# Designing a minibinder along a strand of an F5/8 type C domain

A single tyrosine on the target meets a loop, a helix and a strand of the starting binder. The target is an F5/8 type C domain-containing protein from Tigriopus californicus, and the binder has 92 residues. Every structure and binding outcome here is computed, and none is measured.

Target sequence: MCNGIQGMYWLPRSNSTISGYFIMDLGLHMQIQQFKMRNDYHDVKNSGSKDIEIKISNYTDSAWMSVVNVTLDDPLLFGHCDTPLEVIKIPHAIICRYVFLIAHTSYRKAAALRYFDVE

Starting binder: MAVSRFSASSSGLSSNLDSDSPFFLRIIRKLLEEASKFLEKIKGKSYEEKEKLARELFEKLKKIIEEEGVKNVELQLIFSDKGVMIGLKRFN

Folding the sequences together gives this model.
């Protein structure tokens, strides 16, 4: 059993290879400077997020701005609970309320994250 | 930190959800509009009232997914002190 992080699992069906998404309402407009996340490898789900895009907005409609495009390390390369905390800084502090994360690809069958936060 | 989690899956023909499509963005907008209403409703409420409202929110989100004809998705709602997170995962 891994330590403490239960906020964001995209637990796929066993044979899924399709992209996953989440949207987040932070509840207020806030200045953010970075995102933090931990990838997830689950031996039954064969998970691992690979190419991640993060978009932000202050509105609920289609005015999304892409601020992150990264390829995460394969979580299989670490112990089951030892995936590193990825810290991704934005070049400038930006005001936003809504966050849209897109896992475009995965290392095996499914994208998943065991932790996600905005600061 | 209290965390409320809700999950449901629908089956059927695979939806063609491209993250840039007007169809998908319309769905995202509808889900977020309900989340924003929920976050206003819960101000000043007890934990029990917040959890009841979160369950009602989840049912509304499920209805939106069904009404828009989205199939083969898993819907998740996570509510915590950090806000509301709505997850969508596709499967075939």
């Amino acid at each position: 059993m891994c330590n403490g992080i239960q906020g964001m699992y995209w637990l796929p069906r066993s044979n899924s290879t399709i992209s996953g998404y989440f949207i987040m309402d932070l509840g207020l407009h806030m200045q953010i400077q970075q995102f933090k996340m931990r990838n997830d490898y689950h031996d039954v789900k064969n998970s691992g997020s690979k190419d991640i895009e993060i978009k932000i907005s202050n509105y609920t409609d289609s005015a999304w701005m892409s601020v992150v495009n990264v390829t995460l390390d394969d979580p299989l390369l670490f112990g089951h609970c030892d995936t590193p905390l990825e810290v991704i800084k934005i070049p400038h502090a930006i005001i936003c309320r809504y966050v849209f994360l897109i896992a475009h690809t995965s290392y095996r069958k499914a994208a998943a994250l065991r932790y996600f936060d905005v600061e | 930190m209290a965390v409320s989690r809700f999950s449901a899956s629908s089956s059927g023909l695979s939806s063609n959800l491209d993250s840039d499509s007007p169809f998908f963005l319309r769905i995202i907008r509808k889900l977020l509009e309900e989340a924003s209403k929920f976050l206003e409703k819960i101000k000043g409420k007890s934990y029990e009232e917040k959890e009841k409202l979160a369950r009602e929110l989840f049912e509304k989100l499920k209805k939106i997914i069904e009404e828009e004809g989205v199939k083969n998705v898993e819907l998740q709602l996570i509510f915590s002190d950090k806000g509301v997170m709505i997850g969508l995962k596709r499967f075939n």

That tyrosine is Y21. The binder's third strand pairs with the target's backbone at Y21, I23 and D25, while its first helix covers the neighbouring side chains. Each round edits the parent, the best design so far.

## The paired strand and its surroundings

Is G87T predicted to weaken or strengthen the association? It weakens it. Glycine in the binder's third strand only grazes target Y21 and F22. Threonine packs against target W10 and F22, but binder I78 loses target M8, so the branched side chain may crowd its neighbours.

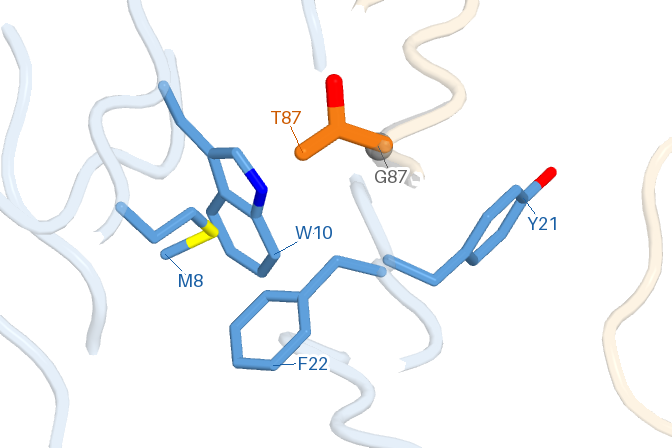
G87T with target M8, W10, Y21 and F22; in the close-ups, old side chains are gray, new ones orange and target residues blue. Only one of the repeated predictions is pictured each time, with dashes for its possible hydrogen bonds; the text counts only contacts that most of the models share.

Is predicted binding lower or higher after K82N? Lower. The lysine, in the loop before that strand, forms a salt bridge with target D117. Asparagine, shorter and neutral, only brushes that region, and losing the charge pair probably contributes.

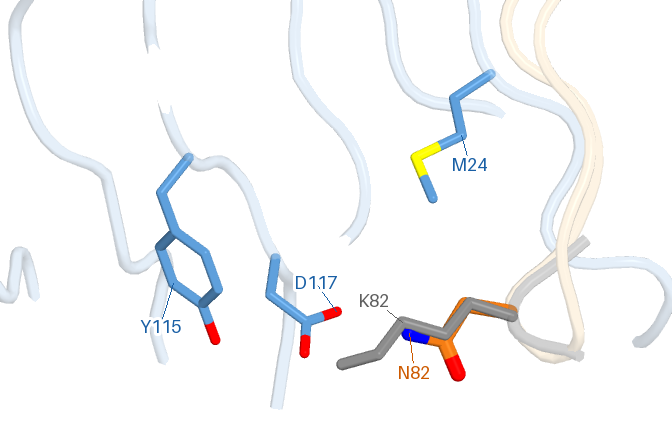
K82N near target M24, Y115 and D117.

Do L17V, R29K, E33D and V84S make a better or worse binder in the model? A far worse one, with no reliable placement on the target. The parent uses these positions for backbone bonds to target Y21 and D25 and for helix packing around target T60. We cannot single out one edit.

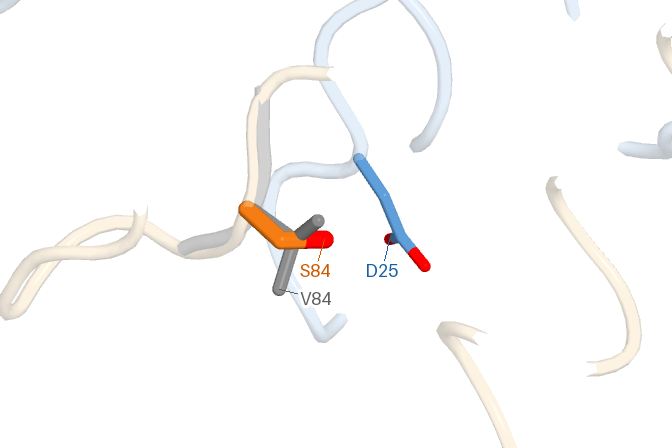
V84S beside target D25.

Do R5E and S19R tighten or loosen the modelled complex? They loosen it. In the binder's first strand, E5 trades a hydrogen bond to target G7 for one to Y9 and a salt bridge with R13. In the loop, R19 keeps target Y21 but exchanges I102 for a hydrogen bond to H104. These attractive new contacts do not explain the decline.

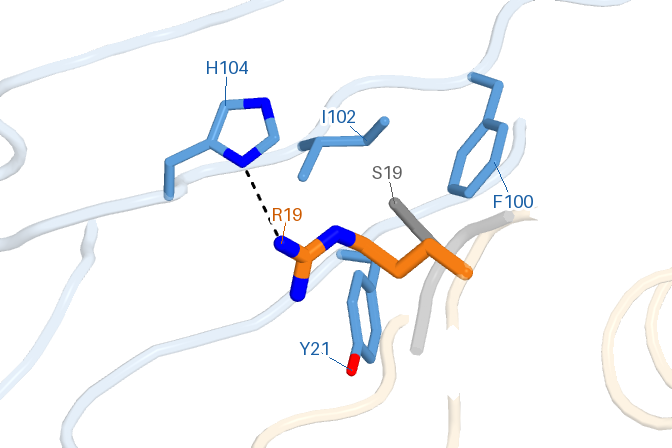
S19R with target Y21, F100, I102 and H104.

Weaker or stronger in prediction: the binder with I86W and F91Y? Much weaker. Both positions keep their partners, target I23 and R13, yet binder S19, L31 and E33 lose packing. A bulky tryptophan in the paired strand might displace the helix, though it is not tested alone.

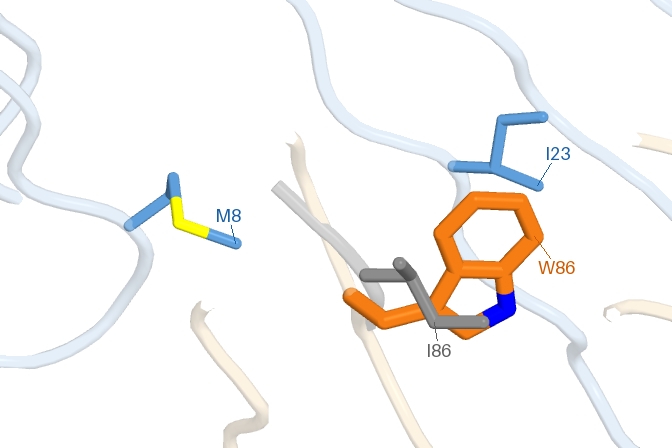
I86W with target M8 and I23.

## The helix and flanking loops

Do L32Y and K82M leave predicted binding unchanged? No, it falls sharply, and the model cannot settle on a complex. Binder L32 nestles among target I23, T60, W64 and Y98, where tyrosine may be too large. Methionine also removes the charge that pairs with target D117.

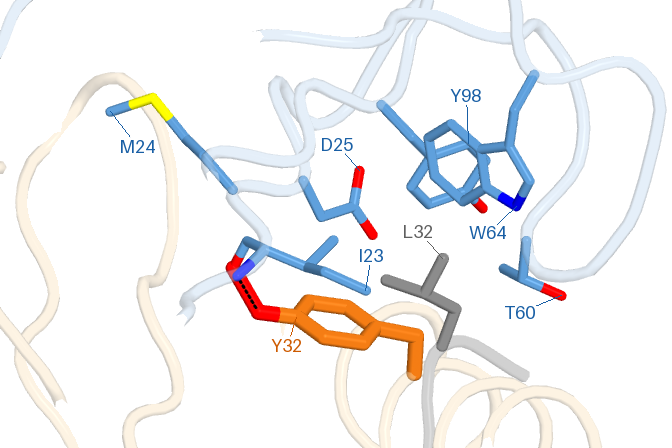
L32Y among target I23, M24, D25, T60, W64 and Y98.

Do D20E, M85F, I86Q and N92V weaken or strengthen the computed association? They weaken it greatly, leaving no dependable pose. In the parent, these positions touch target K55, M8 and F22, I23, and I18, respectively. Polar glutamine against the hydrophobic I23 is one suspect among several.

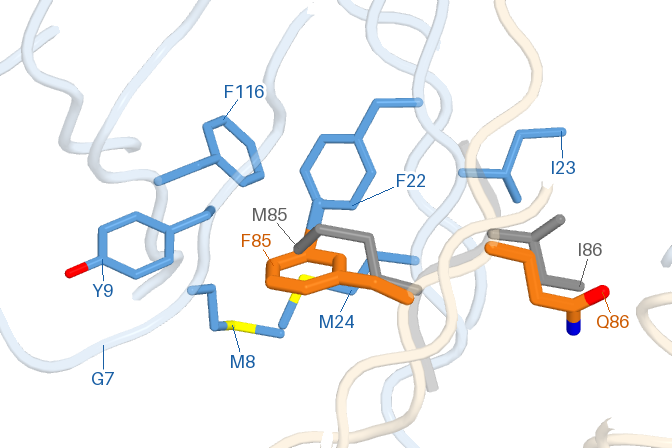
M85F and I86Q near target M8, F22, I23 and F116.

Is modelled binding lower or higher after L17I and R29F? Far lower. Binder position 17 loses its backbone hydrogen bond to target Y21, while F29 on the helix keeps target T60 and D61. Isoleucine branches close to the backbone and may reshape the loop, but the two effects are not separated.

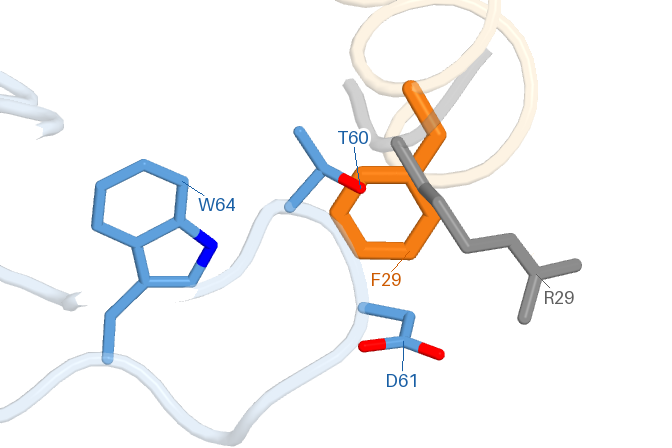
R29F with target T60, D61 and W64.

## Along the third strand

Would V3S and R90P give a better or worse predicted binder? A better one, which becomes the parent. Binder position 3 has no lasting target contact either way. At the strand's end, R90 bonds to target S16 and packs on I18, whereas proline rests against target Y21. Its rigid ring plausibly suits that aromatic surface, although V3S may contribute indirectly.

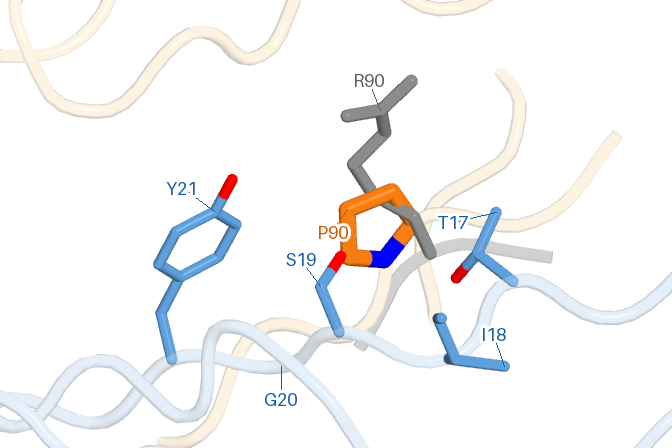
R90P with target T17, I18, S19, G20 and Y21.

In the model, do L39K, G83A, V84R and K89R tighten or loosen the complex? They loosen it considerably. A83 reaches target M24, R84 keeps its backbone pairing, and R89 adds hydrogen bonds to target W10 and A111. But K39 moves from target D25 to G27, and binder S36 loses its bonds to target D25 and Y98. Disruption around D25 may outweigh the gains.

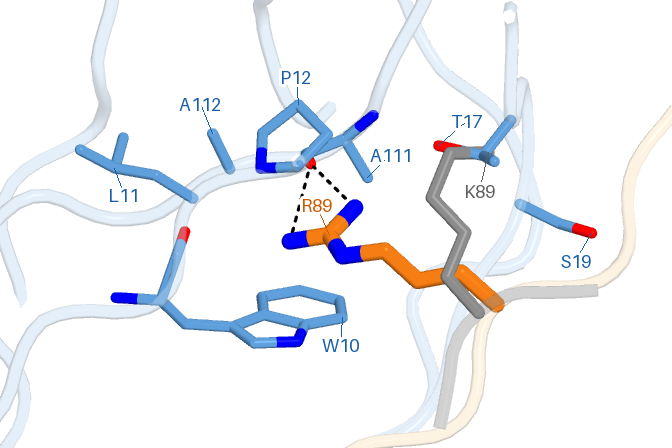
K89R with target W10, P12, T17 and A111.

Weaker or stronger, as computed: the binder with V84I? Neither, so the parent stays. Isoleucine preserves the backbone bond to target D25 and adds packing there, apparently offering much the same strand-friendly shape as valine.

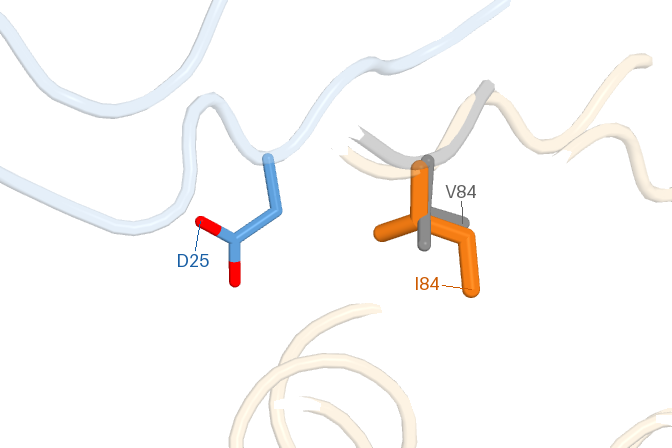
V84I beside target D25.

Does V84R alone leave predicted binding unchanged? No, it drops steeply, and no trustworthy pose emerges. We might expect arginine to welcome target D25, but the parent's bond here joins backbones. A long, charged side chain seems to fit poorly, and it could account for much of the loss in the earlier round containing V84R.

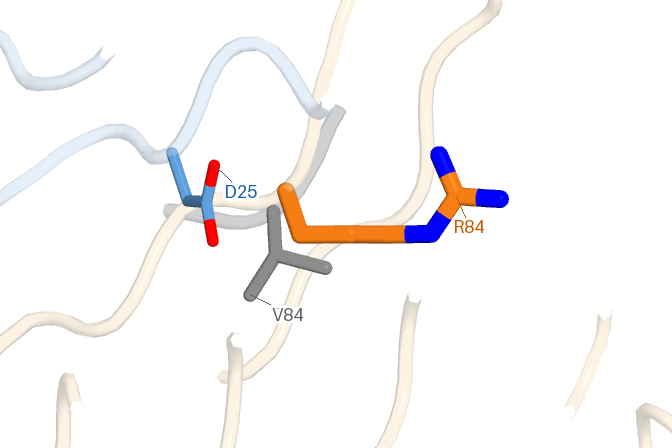
V84R beside target D25.

Does K89F weaken or strengthen the modelled association? It strengthens it, and the edit is carried forward. Lysine packs only on target W10, while phenylalanine also reaches L11, P12, T17 and G20. Binder E74 gains contacts with target P12 and S14 too. A broad, nonpolar ring appears to fill this stretch of loop better than a flexible, charged chain.

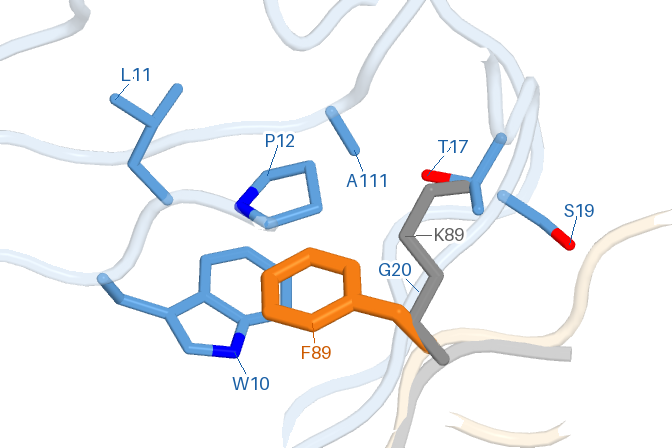
K89F among target W10, L11, P12, T17 and G20.

## The loops and the helix face

Is predicted binding lower or higher after D20F and L31Y? Lower. Phenylalanine gives up the loop's salt bridge to target K55 and hardly engages anything instead. Y31 still touches target I23, but its helix neighbour I28 loses target W64 and F100. Either change could be responsible.

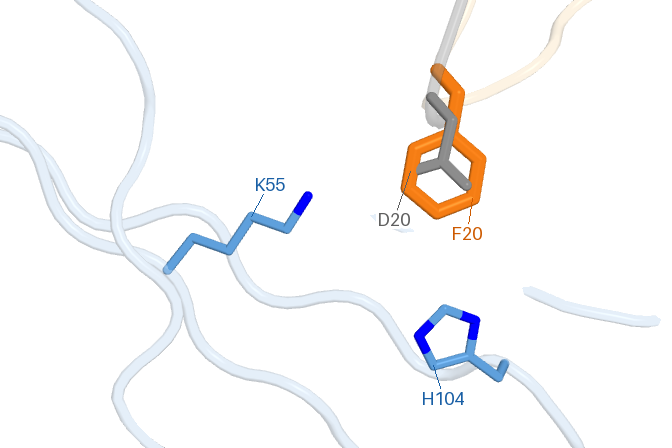
D20F near target K55 and H104.

Do M1D, S19P, R29A and G83V make a better or worse binder in prediction? A better one, and all four enter the parent. D1, like M1, makes no steady target contact, and A29 retains target T60 and D61. P19 adds target F100 to Y21 and I102, while V83 packs on target M8, M24 and L26, where glycine only skims D25. The extra nonpolar packing may offset the loss of binder K82's salt bridge, though the credit cannot be divided.

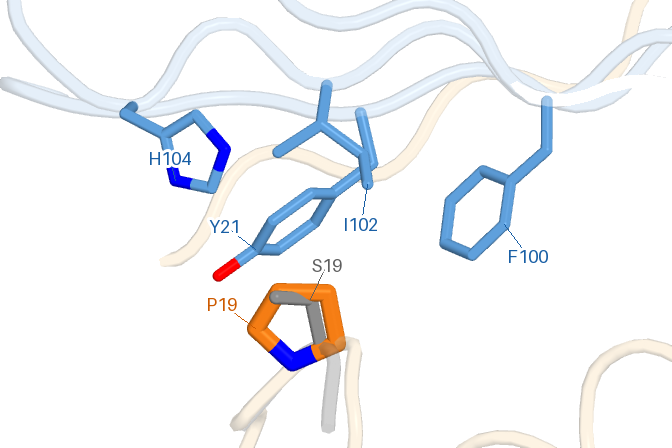
S19P with target Y21, F100, I102 and H104.

## The strand's side chains and their neighbours

Do S3N, V84I, I86Q and F89N tighten or loosen the computed complex? They loosen it drastically, and its arrangement becomes uncertain. Binder position 3 has no steady target contact in the parent, and V84I alone was neutral earlier. Suspicion therefore falls on the polar replacements for side chains covering target I23 and W10.

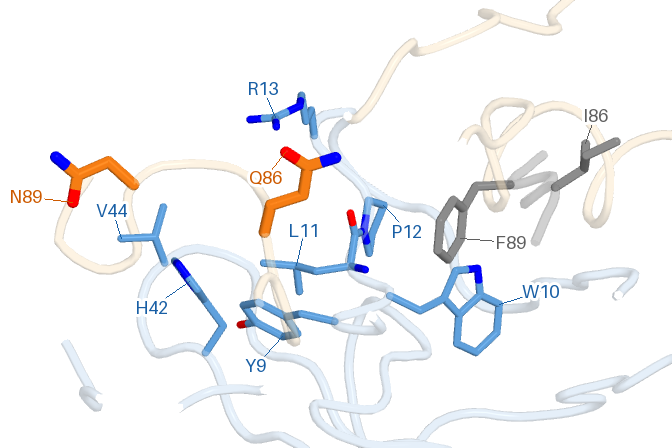
F89N and I86Q, with the variant laid onto the earlier design's pose, near target Y9, W10, L11, P12 and R13.

Weaker or stronger in the model: the binder with I86V and F89L? Weaker. V86 retains both pairing and packing with target I23. L89 keeps target W10 and P12 but loses L11, T17 and G20, suggesting that size and shape matter here alongside hydrophobicity. The valine may share the cost.

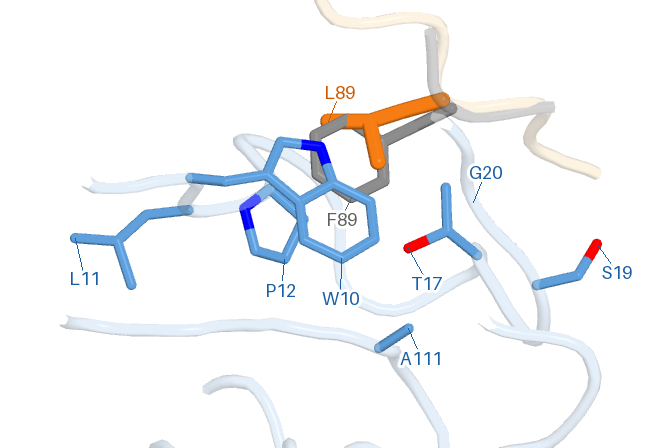
F89L with target W10, L11, P12, T17 and G20.

Do L88K and F89L leave expected binding unchanged? No, it falls a long way, without a credible pose. Binder L88 both pairs with and packs against target Y21. Since F89L has just appeared in a milder loss, the charged lysine probably does additional harm.

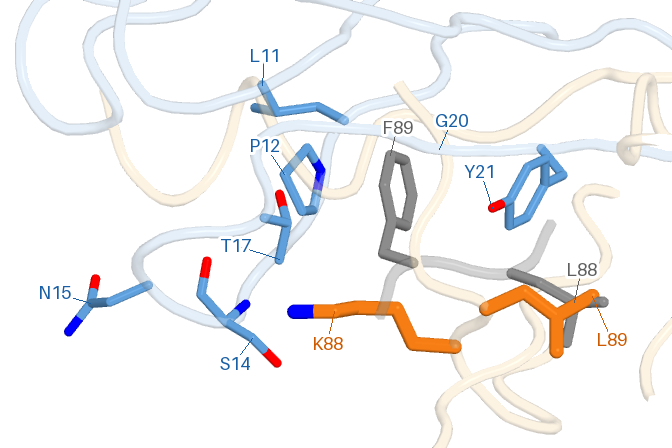
F89L and L88K, with the variant laid onto the earlier design's pose, near target L11, P12, T17, G20 and Y21.

Do F24Q, L31F, L39F and V84T weaken or strengthen the predicted association? They weaken it greatly. On the helix, Q24 hydrogen-bonds to target Y21 but loses F100, F31 keeps target I23, and F39 shifts from target D25 to G27. T84 keeps its strand pairing. Binder L17 and A29 also lose their contacts, suggesting a broader shift of the helix and loop.

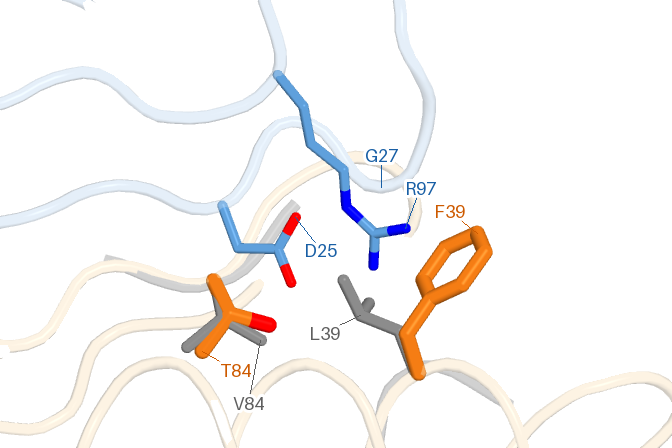
L39F and V84T near target D25, G27 and R97.

## What the target wants

The best design carries M1D, V3S, S19P, R29A, G83V, K89F and R90P. It is predicted to bind far better than the start, with a confidently modelled interface.

Final binder: DASSRFSASSSGLSSNLDPDSPFFLRIIAKLLEEASKFLEKIKGKSYEEKEKLARELFEKLKKIIEEEGVKNVELQLIFSDKVVMIGLFPFN

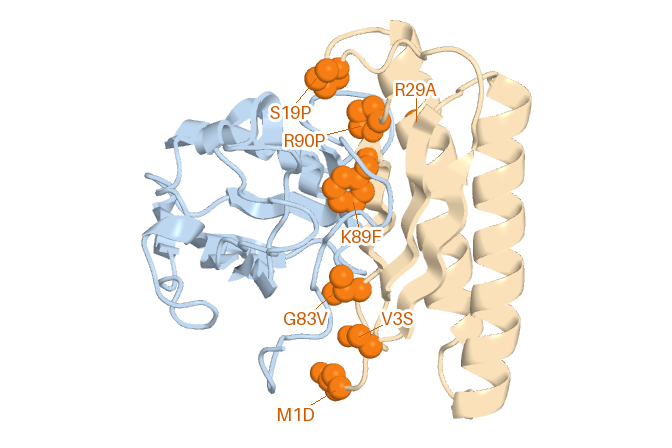
The whole final complex, with the target pale blue, the binder pale orange and side chains that differ from the start as orange spheres.

The predictions favor a strand whose positions 84, 86 and 88 pair with target D25, I23 and Y21. Position 84 takes valine or isoleucine, while 86 and 88 fare best in designs retaining isoleucine and leucine. Phenylalanine at 89, against the target's W10 loop, is the clearest individual gain. Prolines at 19 and 90 and valine at 83 add nonpolar packing, although each arrives with other edits.

The favored helix keeps F24, I28, L31 and L32 over the target's hydrophobic face. Around it, binder L17 bonds to target Y21, D20 pairs with target K55, and S36 bonds to target D25 and Y98.

The predictions argue against arginine at 84, threonine at 87 and asparagine at 82. Less certainly, they discourage polar residues at 86 and 88, bulkier aromatics at 31, 32 and 86, and trading nonpolar packing for extra hydrogen bonds.